Biochemist: The target is a ChrR-like cupin domain-containing protein, with this sequence: MALPEVINHQDFLLTLNTNEEQIIKDALPGVDVYPLFLDPENGIWVIRAKFKPGITLPKHFHTGVVHFYTLAGRWNYLEYPDQPQTAGSYLYEPGGSIHTFHCPADSEGADGVMVITGVNVNFDADGNFMFIMDAGWIEQAVVAAAKAQGFTARYIKPGAQARMSDAE

The starting design is an 84-residue minibinder: GYMDFLELVYKLYNKLRNADDYEEAKEEVKEELREFMEENGYDPGYADEVLDDFFDTLDDDELDYEDAYQFMQSMYQFEAEMNQ

Structure prediction before any mutation:
Amino acid sequence: MALPEVINHQDFLLTLNTNEEQIIKDALPGVDVYPLFLDPENGIWVIRAKFKPGITLPKHFHTGVVHFYTLAGRWNYLEYPDQPQTAGSYLYEPGGSIHTFHCPADSEGADGVMVITGVNVNFDADGNFMFIMDAGWIEQAVVAAAKAQGFTARYIKPGAQARMSDAE
Amino acid sequence: GYMDFLELVYKLYNKLRNADDYEEAKEEVKEELREFMEENGYDPGYADEVLDDFFDTLDDDELDYEDAYQFMQSMYQFEAEMNQ
Repeated sequence: MALPEVINHQDFLLTLNTNEEQIIKDALPGVDVYPLFLDPENGIWVIRAKFKPGITLPKHFHTGVVHFYTLAGRWNYLEYPDQPQTAGSYLYEPGGSIHTFHCPADSEGADGVMVITGVNVNFDADGNFMFIMDAGWIEQAVVAAAKAQGFTARYIKPGAQARMSDAE
Repeated sequence: GYMDFLELVYKLYNKLRNADDYEEAKEEVKEELREFMEENGYDPGYADEVLDDFFDTLDDDELDYEDAYQFMQSMYQFEAEMNQ
């Protein structure tokens, strides 16, 4: 039995195996990144990140939901010291929540996959606004960092490029 | 352009972060930023000013992660000011 022709327009899958990819070191200071899926138009970004022991990231809040699956290591948000994340932990992070990521110095670090919707609004230690991080910001960072490290970042970038209906 | 500058920022950061001789690394980072400024038609003297201002905020011989975030922020602000 043949599938309908209209279904065949999506006839392949895209795969990234991070074991076969080169990690981008220090895409953020103390955070090494495998970019997976970066969609600035729809505000969805998926990364695998490895966090060094002893790191505390800038305080931030998410405008959208984050799904954080921990593959290895140990970390917690400083605001939630009773919720350590370890291998196998899935963390649901609601939009509007305020977080300060911390990986204890006596840990092996942390390794996880994040599906992030929207943007992160980041603040310095004094509570002043620093910058907004979104899928586009992360894309520029990983491209520049990889190029500085002598290679081309490889990731999935879906999305429509706007066109008039009569453009080729 | 901006992406070339951002690449440079990561190179400068990596040099400072991985330095055996931190004082020598500071001078090398200034030289690289001056060269970038000259190649792009900017006054290289601003490189020394922005980097010396940053280095004056550091404790001793080490660039910890908080210092590294401040370095990145200083470079982004510097780029924004150059393109006003």

Where do they meet?

Structural biologist: Binder helix 1 lies against the target helix running through W137, Q140, A144 and A148, and reaches the target's D26–P29 loop. Binder helix 4 meets that loop too, along with target I55, L57 and P58. All structures and outcomes here are computed predictions, with nothing measured in an assay.

Biochemist: Imagine a mutant differing only by A68G. How would its affinity compare?

Structural biologist: Predicted affinity is higher, so it becomes the best design so far. Binder A68, in helix 4, rests against target P29, which glycine only grazes. Losing the methyl may let the helix settle more comfortably, though the contacts alone don't explain the gain.

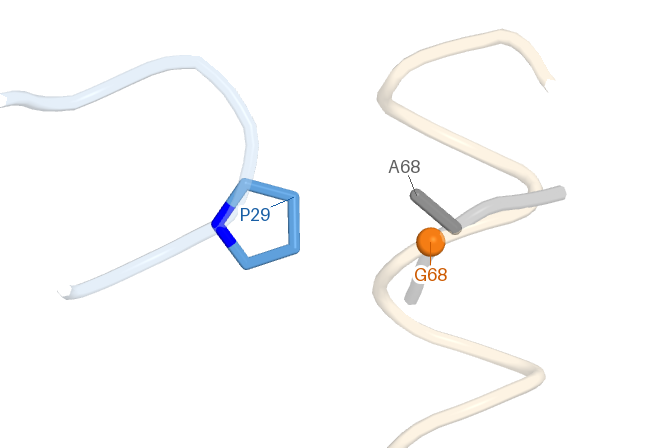
A68G beside target P29, with the old side chain gray, the new one orange and target residues blue. Here and below, any dashes link polar atoms that lie close in one sampled model; only those that persist from model to model count as bonds in the text.

Biochemist: I only have budget for mutants that improve binding. Does adding Y13D qualify?

Structural biologist: It doesn't; predicted binding drops sharply. Binder Y13, in helix 1, covers target D26 and P29, and with aspartate the model cannot place the binder reliably. Presumably it hurts to remove a ring from the proline and put a negative charge near D26.

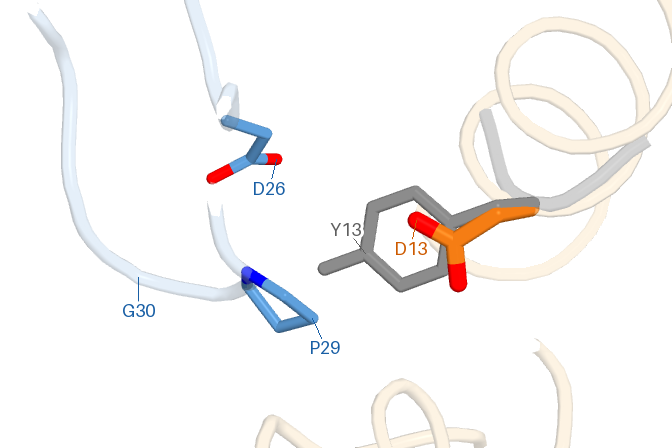
Y13D laid onto the earlier design's pose, with target D26, P29 and G30.

Biochemist: Does E7R tend to improve or spoil binding?

Structural biologist: It is predicted to spoil it badly. Binder E7 lies against target K147 and A148 and forms a salt bridge with the lysine. Arginine yields no trustworthy pose, probably because attraction becomes repulsion.

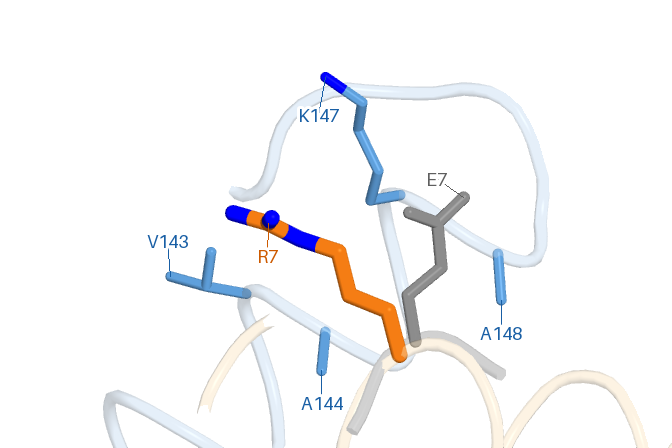
E7R with target V143, A144, K147 and A148.

Biochemist: Does M3N+Y69W hurt binding?

Structural biologist: Yes, the prediction is weaker, so we stay with A68G alone. Binder M3 touches target Q140 and V143, whereas asparagine finds no lasting contact. In helix 4, W69 keeps the tyrosine's contacts with target L28, P29, L57 and P58, including a hydrogen bond to the P29 backbone, and adds F131 and M133. The loss at position 3 may outweigh that, but this mutant cannot separate them.

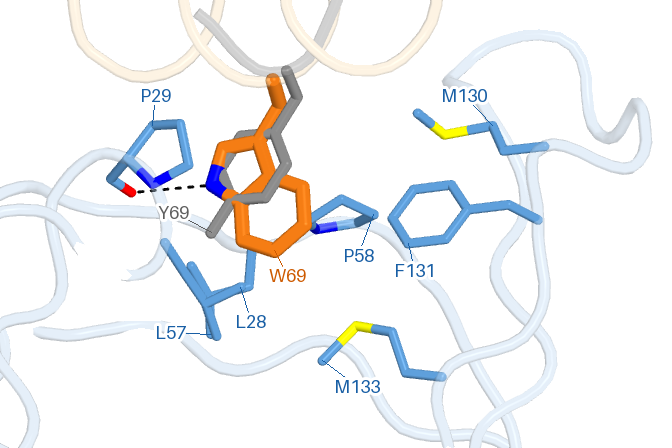
Y69W with target L28, P29, L57, P58, F131 and M133.

Biochemist: Would you expect Y65A+E66Y to destabilise the complex?

Structural biologist: Yes, it is likely to be greatly destabilised. Binder Y65 spreads over target P29, G30, K52 and I55, a patch alanine hardly reaches. The new Y66 meets target L57 and P58 and hydrogen-bonds to the backbone of A125, which glutamate only brushed. Apparently a ring next door is no substitute.

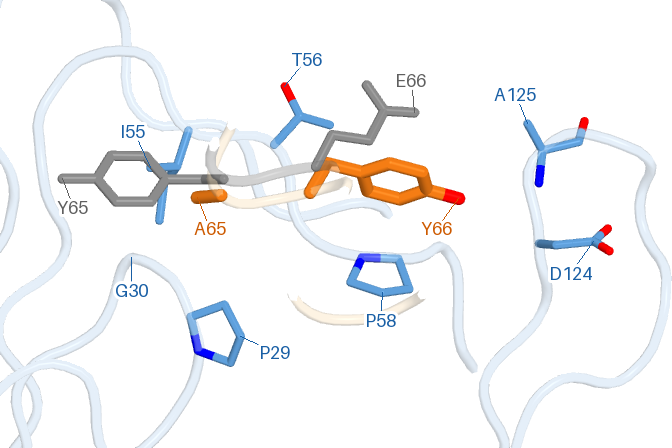
Y65A+E66Y with target P29, G30, I55, P58 and A125.

Biochemist: How would Y13Q+E66R compare with the best design so far?

Structural biologist: Its computed affinity is lower. Binder Q13 keeps target P29 but loses D26, while R66 gains target T56, L57 and P58. Binder Y10 also trades its hydrogen bond to the target's A27 backbone for one to K25. Helix 1 may be slipping, though either replacement could be responsible.

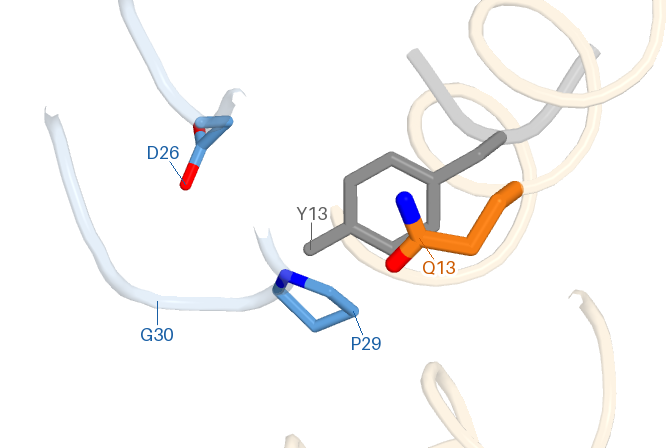
Y13Q with target D26, P29 and G30.

Biochemist: Does Y10W+Q73L earn a place in the budget?

Structural biologist: No, modelled binding goes down. Binder Y10 nestles among target A27, A141, A144 and A145. Tryptophan, perhaps too bulky there, shifts toward A148 and Q149 and bonds to the K25 and D26 backbone instead of A27. Binder L73 adds target F131 but loses glutamine's hydrogen bond to the M130 backbone, and binder Y69 loses its bond to P29.

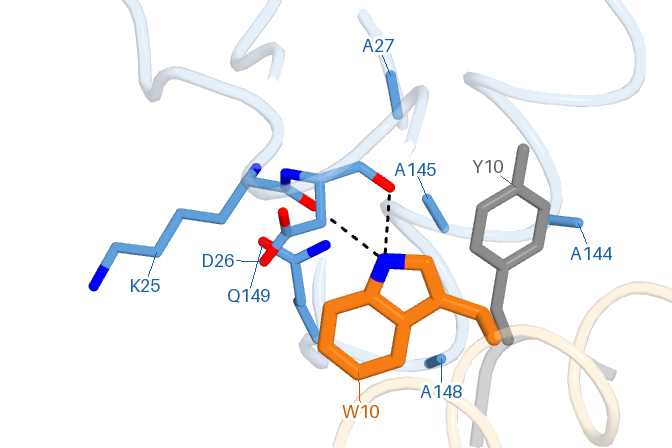
Y10W with target K25, D26, A27, A145, A148 and Q149.

Biochemist: Would K11E improve binding or spoil it?

Structural biologist: It tends to spoil it in the predictions. Binder K11 leans on target A148, which glutamate scarcely reaches. Lysine's longer hydrocarbon stem may suit that alanine better, and a new hydrogen bond from binder Y13 to target D26 doesn't compensate.

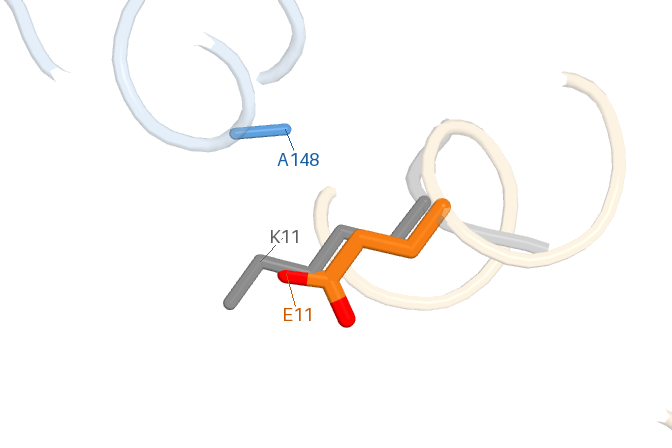
K11E beside target A148.

Biochemist: Does N14S+Y69W do any harm?

Structural biologist: No, it is predicted to help, and both replacements carry forward. Binder N14 only skims target D26, and serine has no consistent contact. W69 again extends to target F131 and M133, and binder Y2 meets Q140. The larger ring filling a hydrophobic patch is the likely benefit, which would implicate M3N in the earlier loss, although N14S may contribute.

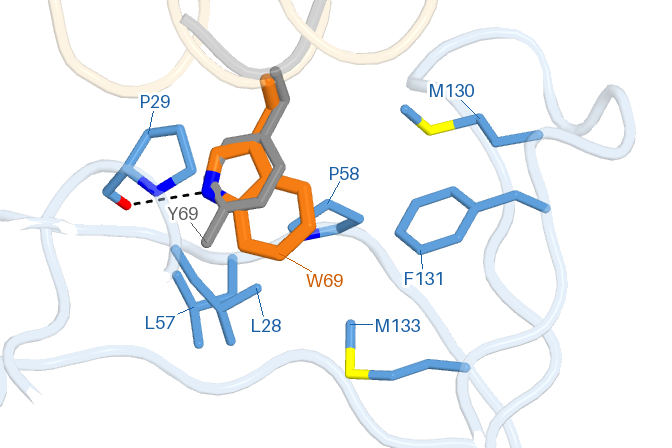
Y69W with target L28, P29, L57, P58, F131 and M133.

Biochemist: Should R17K+Q73G destabilise the complex?

Structural biologist: Yes, the predicted loss is large. Position 17 of the binder hardly engages the target with either residue. Binder Q73 lies against target M130, and glycine gives up most of that contact and may loosen helix 4. Binder Y10 also loses target A27, so the damage may be spread across both helices.

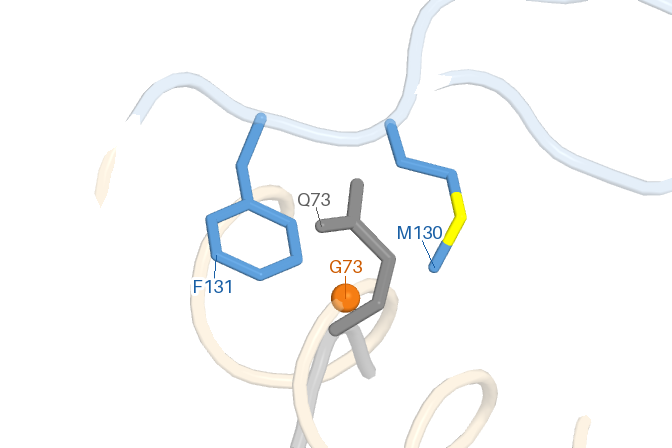
Q73G with target M130 and F131.

Biochemist: Picture a mutant with only D67I added. Where does its affinity fall?

Structural biologist: Below the best design so far, by prediction. Neither residue at this helix 4 position makes sustained contact with the target, so the contacts don't explain it.

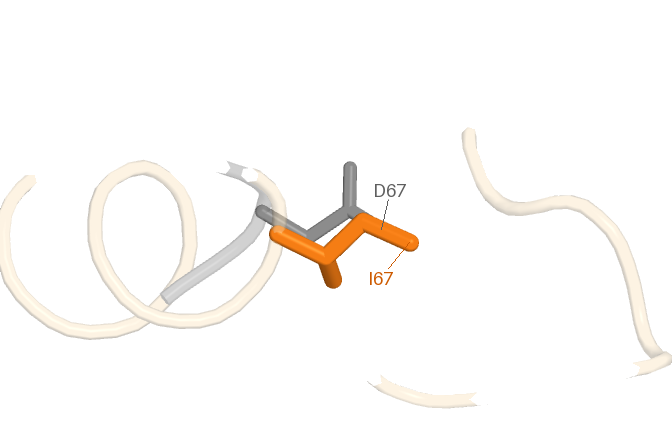
D67I, with no target residue close enough to be drawn.

Biochemist: Would M3V+Y76V qualify as an improvement?

Structural biologist: It qualifies; predicted binding goes up, and we keep both. Binder V3 retains target Q140 and exchanges V143 for A144. V76 largely withdraws from target W137, where the tyrosine sat, and binder Y2 now lies against W137 and hydrogen-bonds to it. Binder E7 gains target A144 as L6 loses it. The smaller side chains may let helix 1 reseat, but neither can take the credit alone.

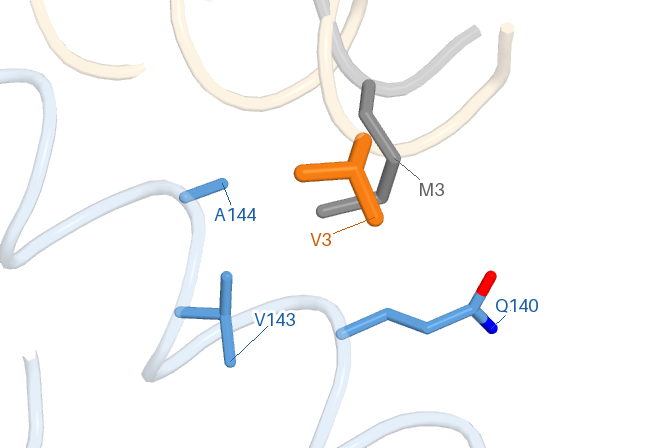
M3V with target Q140, V143 and A144.

Biochemist: Which way does Y2F push binding?

Structural biologist: Toward weaker, in the model. Binder F2 keeps target Q140 but loses both the hydrogen bond and the packing with W137. The tyrosine's hydroxyl seems to hold the ring in place.

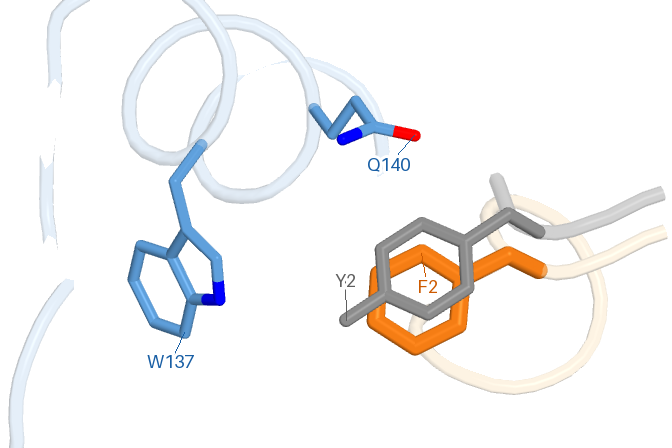
Y2F with target W137 and Q140.

Biochemist: Does Y13M+W69Y hurt?

Structural biologist: Yes, predicted binding suffers heavily. Binder M13 keeps target P29 but loses D26, as glutamine did, and going back to Y69 gives up target M133. Both losses may count.

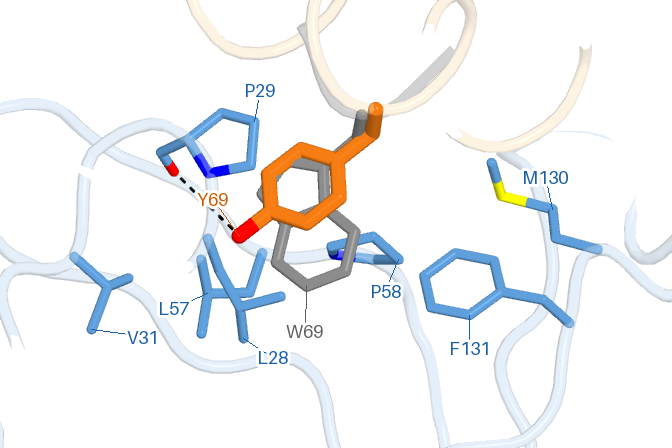
W69Y with target L28, P29, L57, P58 and F131.

Biochemist: Would you expect Y2N to make the complex less stable?

Structural biologist: Yes, it is likely destabilised. Binder N2 holds neither target W137 nor Q140, and neighbouring V3 loses Q140 and A144. Taken with Y2F, this suggests the position needs both tyrosine's ring and its polar tip.

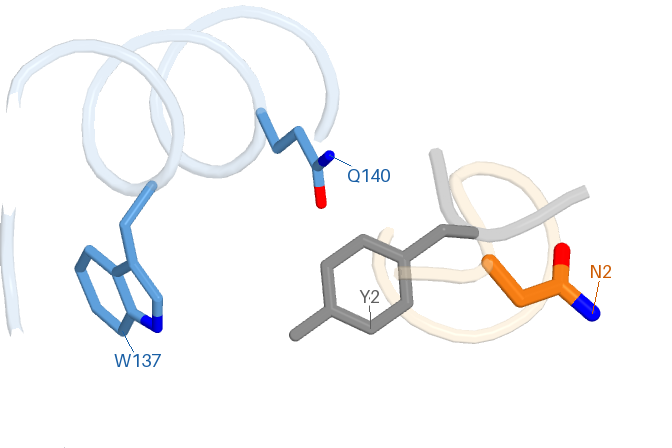
Y2N with target W137 and Q140.

Biochemist: How would affinity compare with Y2Q+Y65E?

Structural biologist: It is predicted to be far lower. Binder Q2 loses target W137 and only brushes Q140, while binder V3 loses its contacts and M72 leaves W137. E65 still reaches target P29, G30 and I55 but, despite its opposite charge, loses K52. Removing a ring from each helix probably compounds the cost.

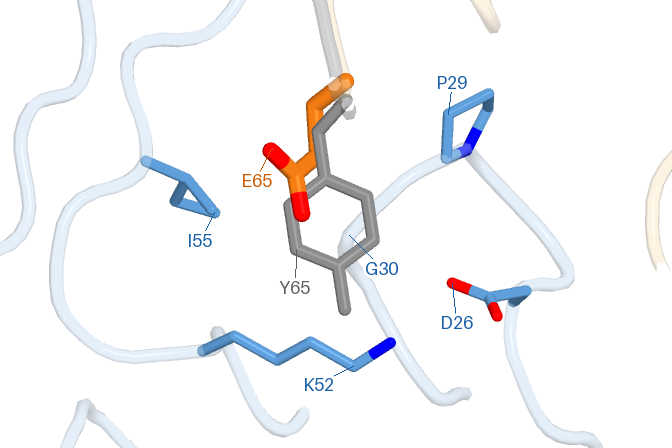
Y65E with target P29, G30, K52 and I55.

Biochemist: Is E7D+Y10R worth the budget?

Structural biologist: No, computed binding falls steeply. Binder D7 keeps the charge but seems too short for the salt bridge to target K147. R10 bonds to the target's K25 and D26 backbone, as tryptophan did, abandoning A27, A141 and A144. Binder K11, Y13 and W69 lose contacts too.

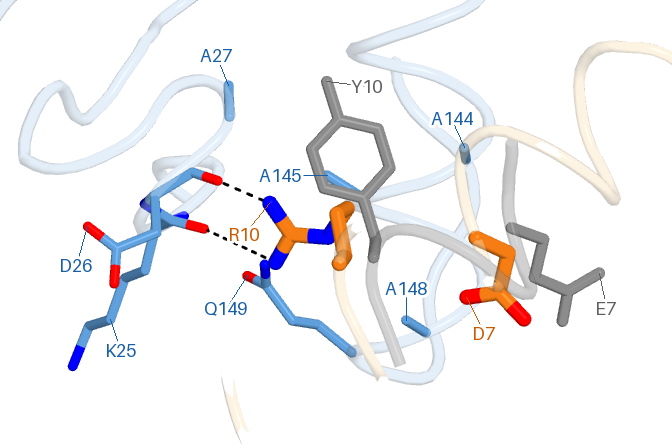
E7D+Y10R with target K25, D26, A27, A144, A145 and A148.

Biochemist: Does L6H tend to help binding or spoil it?

Structural biologist: It is expected to spoil it severely. Binder L6 sits against target Q140. Histidine keeps that and adds W137, but binder Y2 loses its hold on both. The polar ring appears to displace a more useful neighbour.

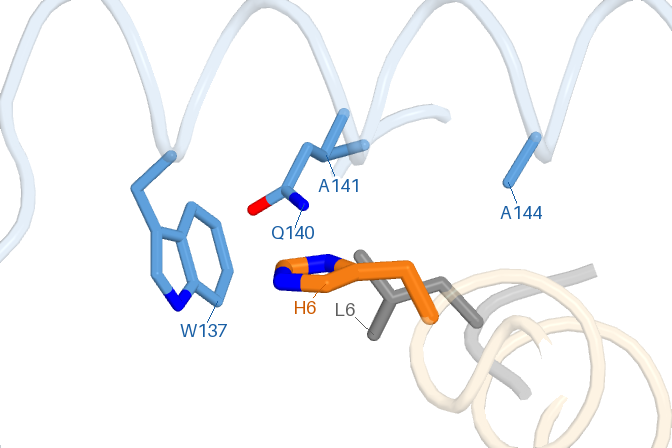
L6H with target W137, Q140, A141 and A144.

Biochemist: Which design comes out best overall?

Structural biologist: The one carrying M3V+N14S+A68G+Y69W+Y76V. It is predicted to bind far better than the start, with a confidently modelled interface: GYVDFLELVYKLYSKLRNADDYEEAKEEVKEELREFMEENGYDPGYADEVLDDFFDTLDDDELDYEDGWQFMQSMVQFEAEMNQ

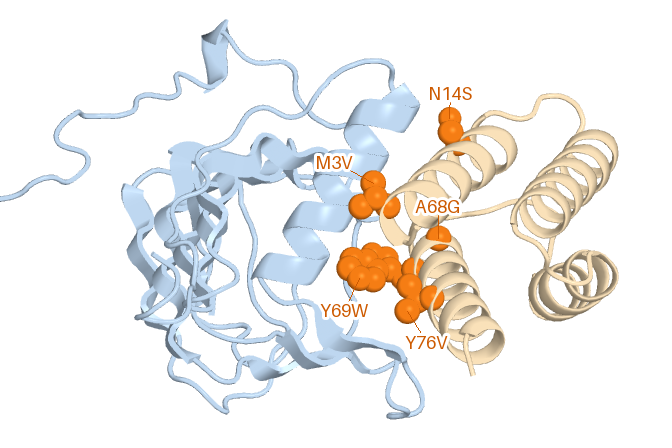
The whole final complex, with the target pale blue, the binder pale orange and side chains that differ from the start as orange spheres.

Biochemist: So what does this target want from a binder?

Structural biologist: On binder helix 1, the predictions favor Y2 bonded to target W137, compact nonpolar V3 and L6 beside Q140, and Y10 fitted among the alanines and bonded to the A27 backbone. They favor glutamate at 7 for target K147, which binder D4 also pairs with, lysine at 11 against A148, and Y13 over D26 and P29.

On helix 4, they favor surrounding target P29 with Y65, W69 and M72, with glycine at 68. W69 also reaches target F131 and M133, and Q73 covers M130 and F131. Valine at 76 and serine at 14 appear only alongside other replacements, so their own value is uncertain.

The predictions argue against replacing the tyrosines at 2, 10, 13 and 65, reversing the charge at 7 or 11, or putting histidine at 6. Shortening 7 or stripping 73 is suspect too, though that evidence comes from paired replacements, as does the evidence for 10 and 65. New contacts seem worthwhile only when the existing anchors stay in place.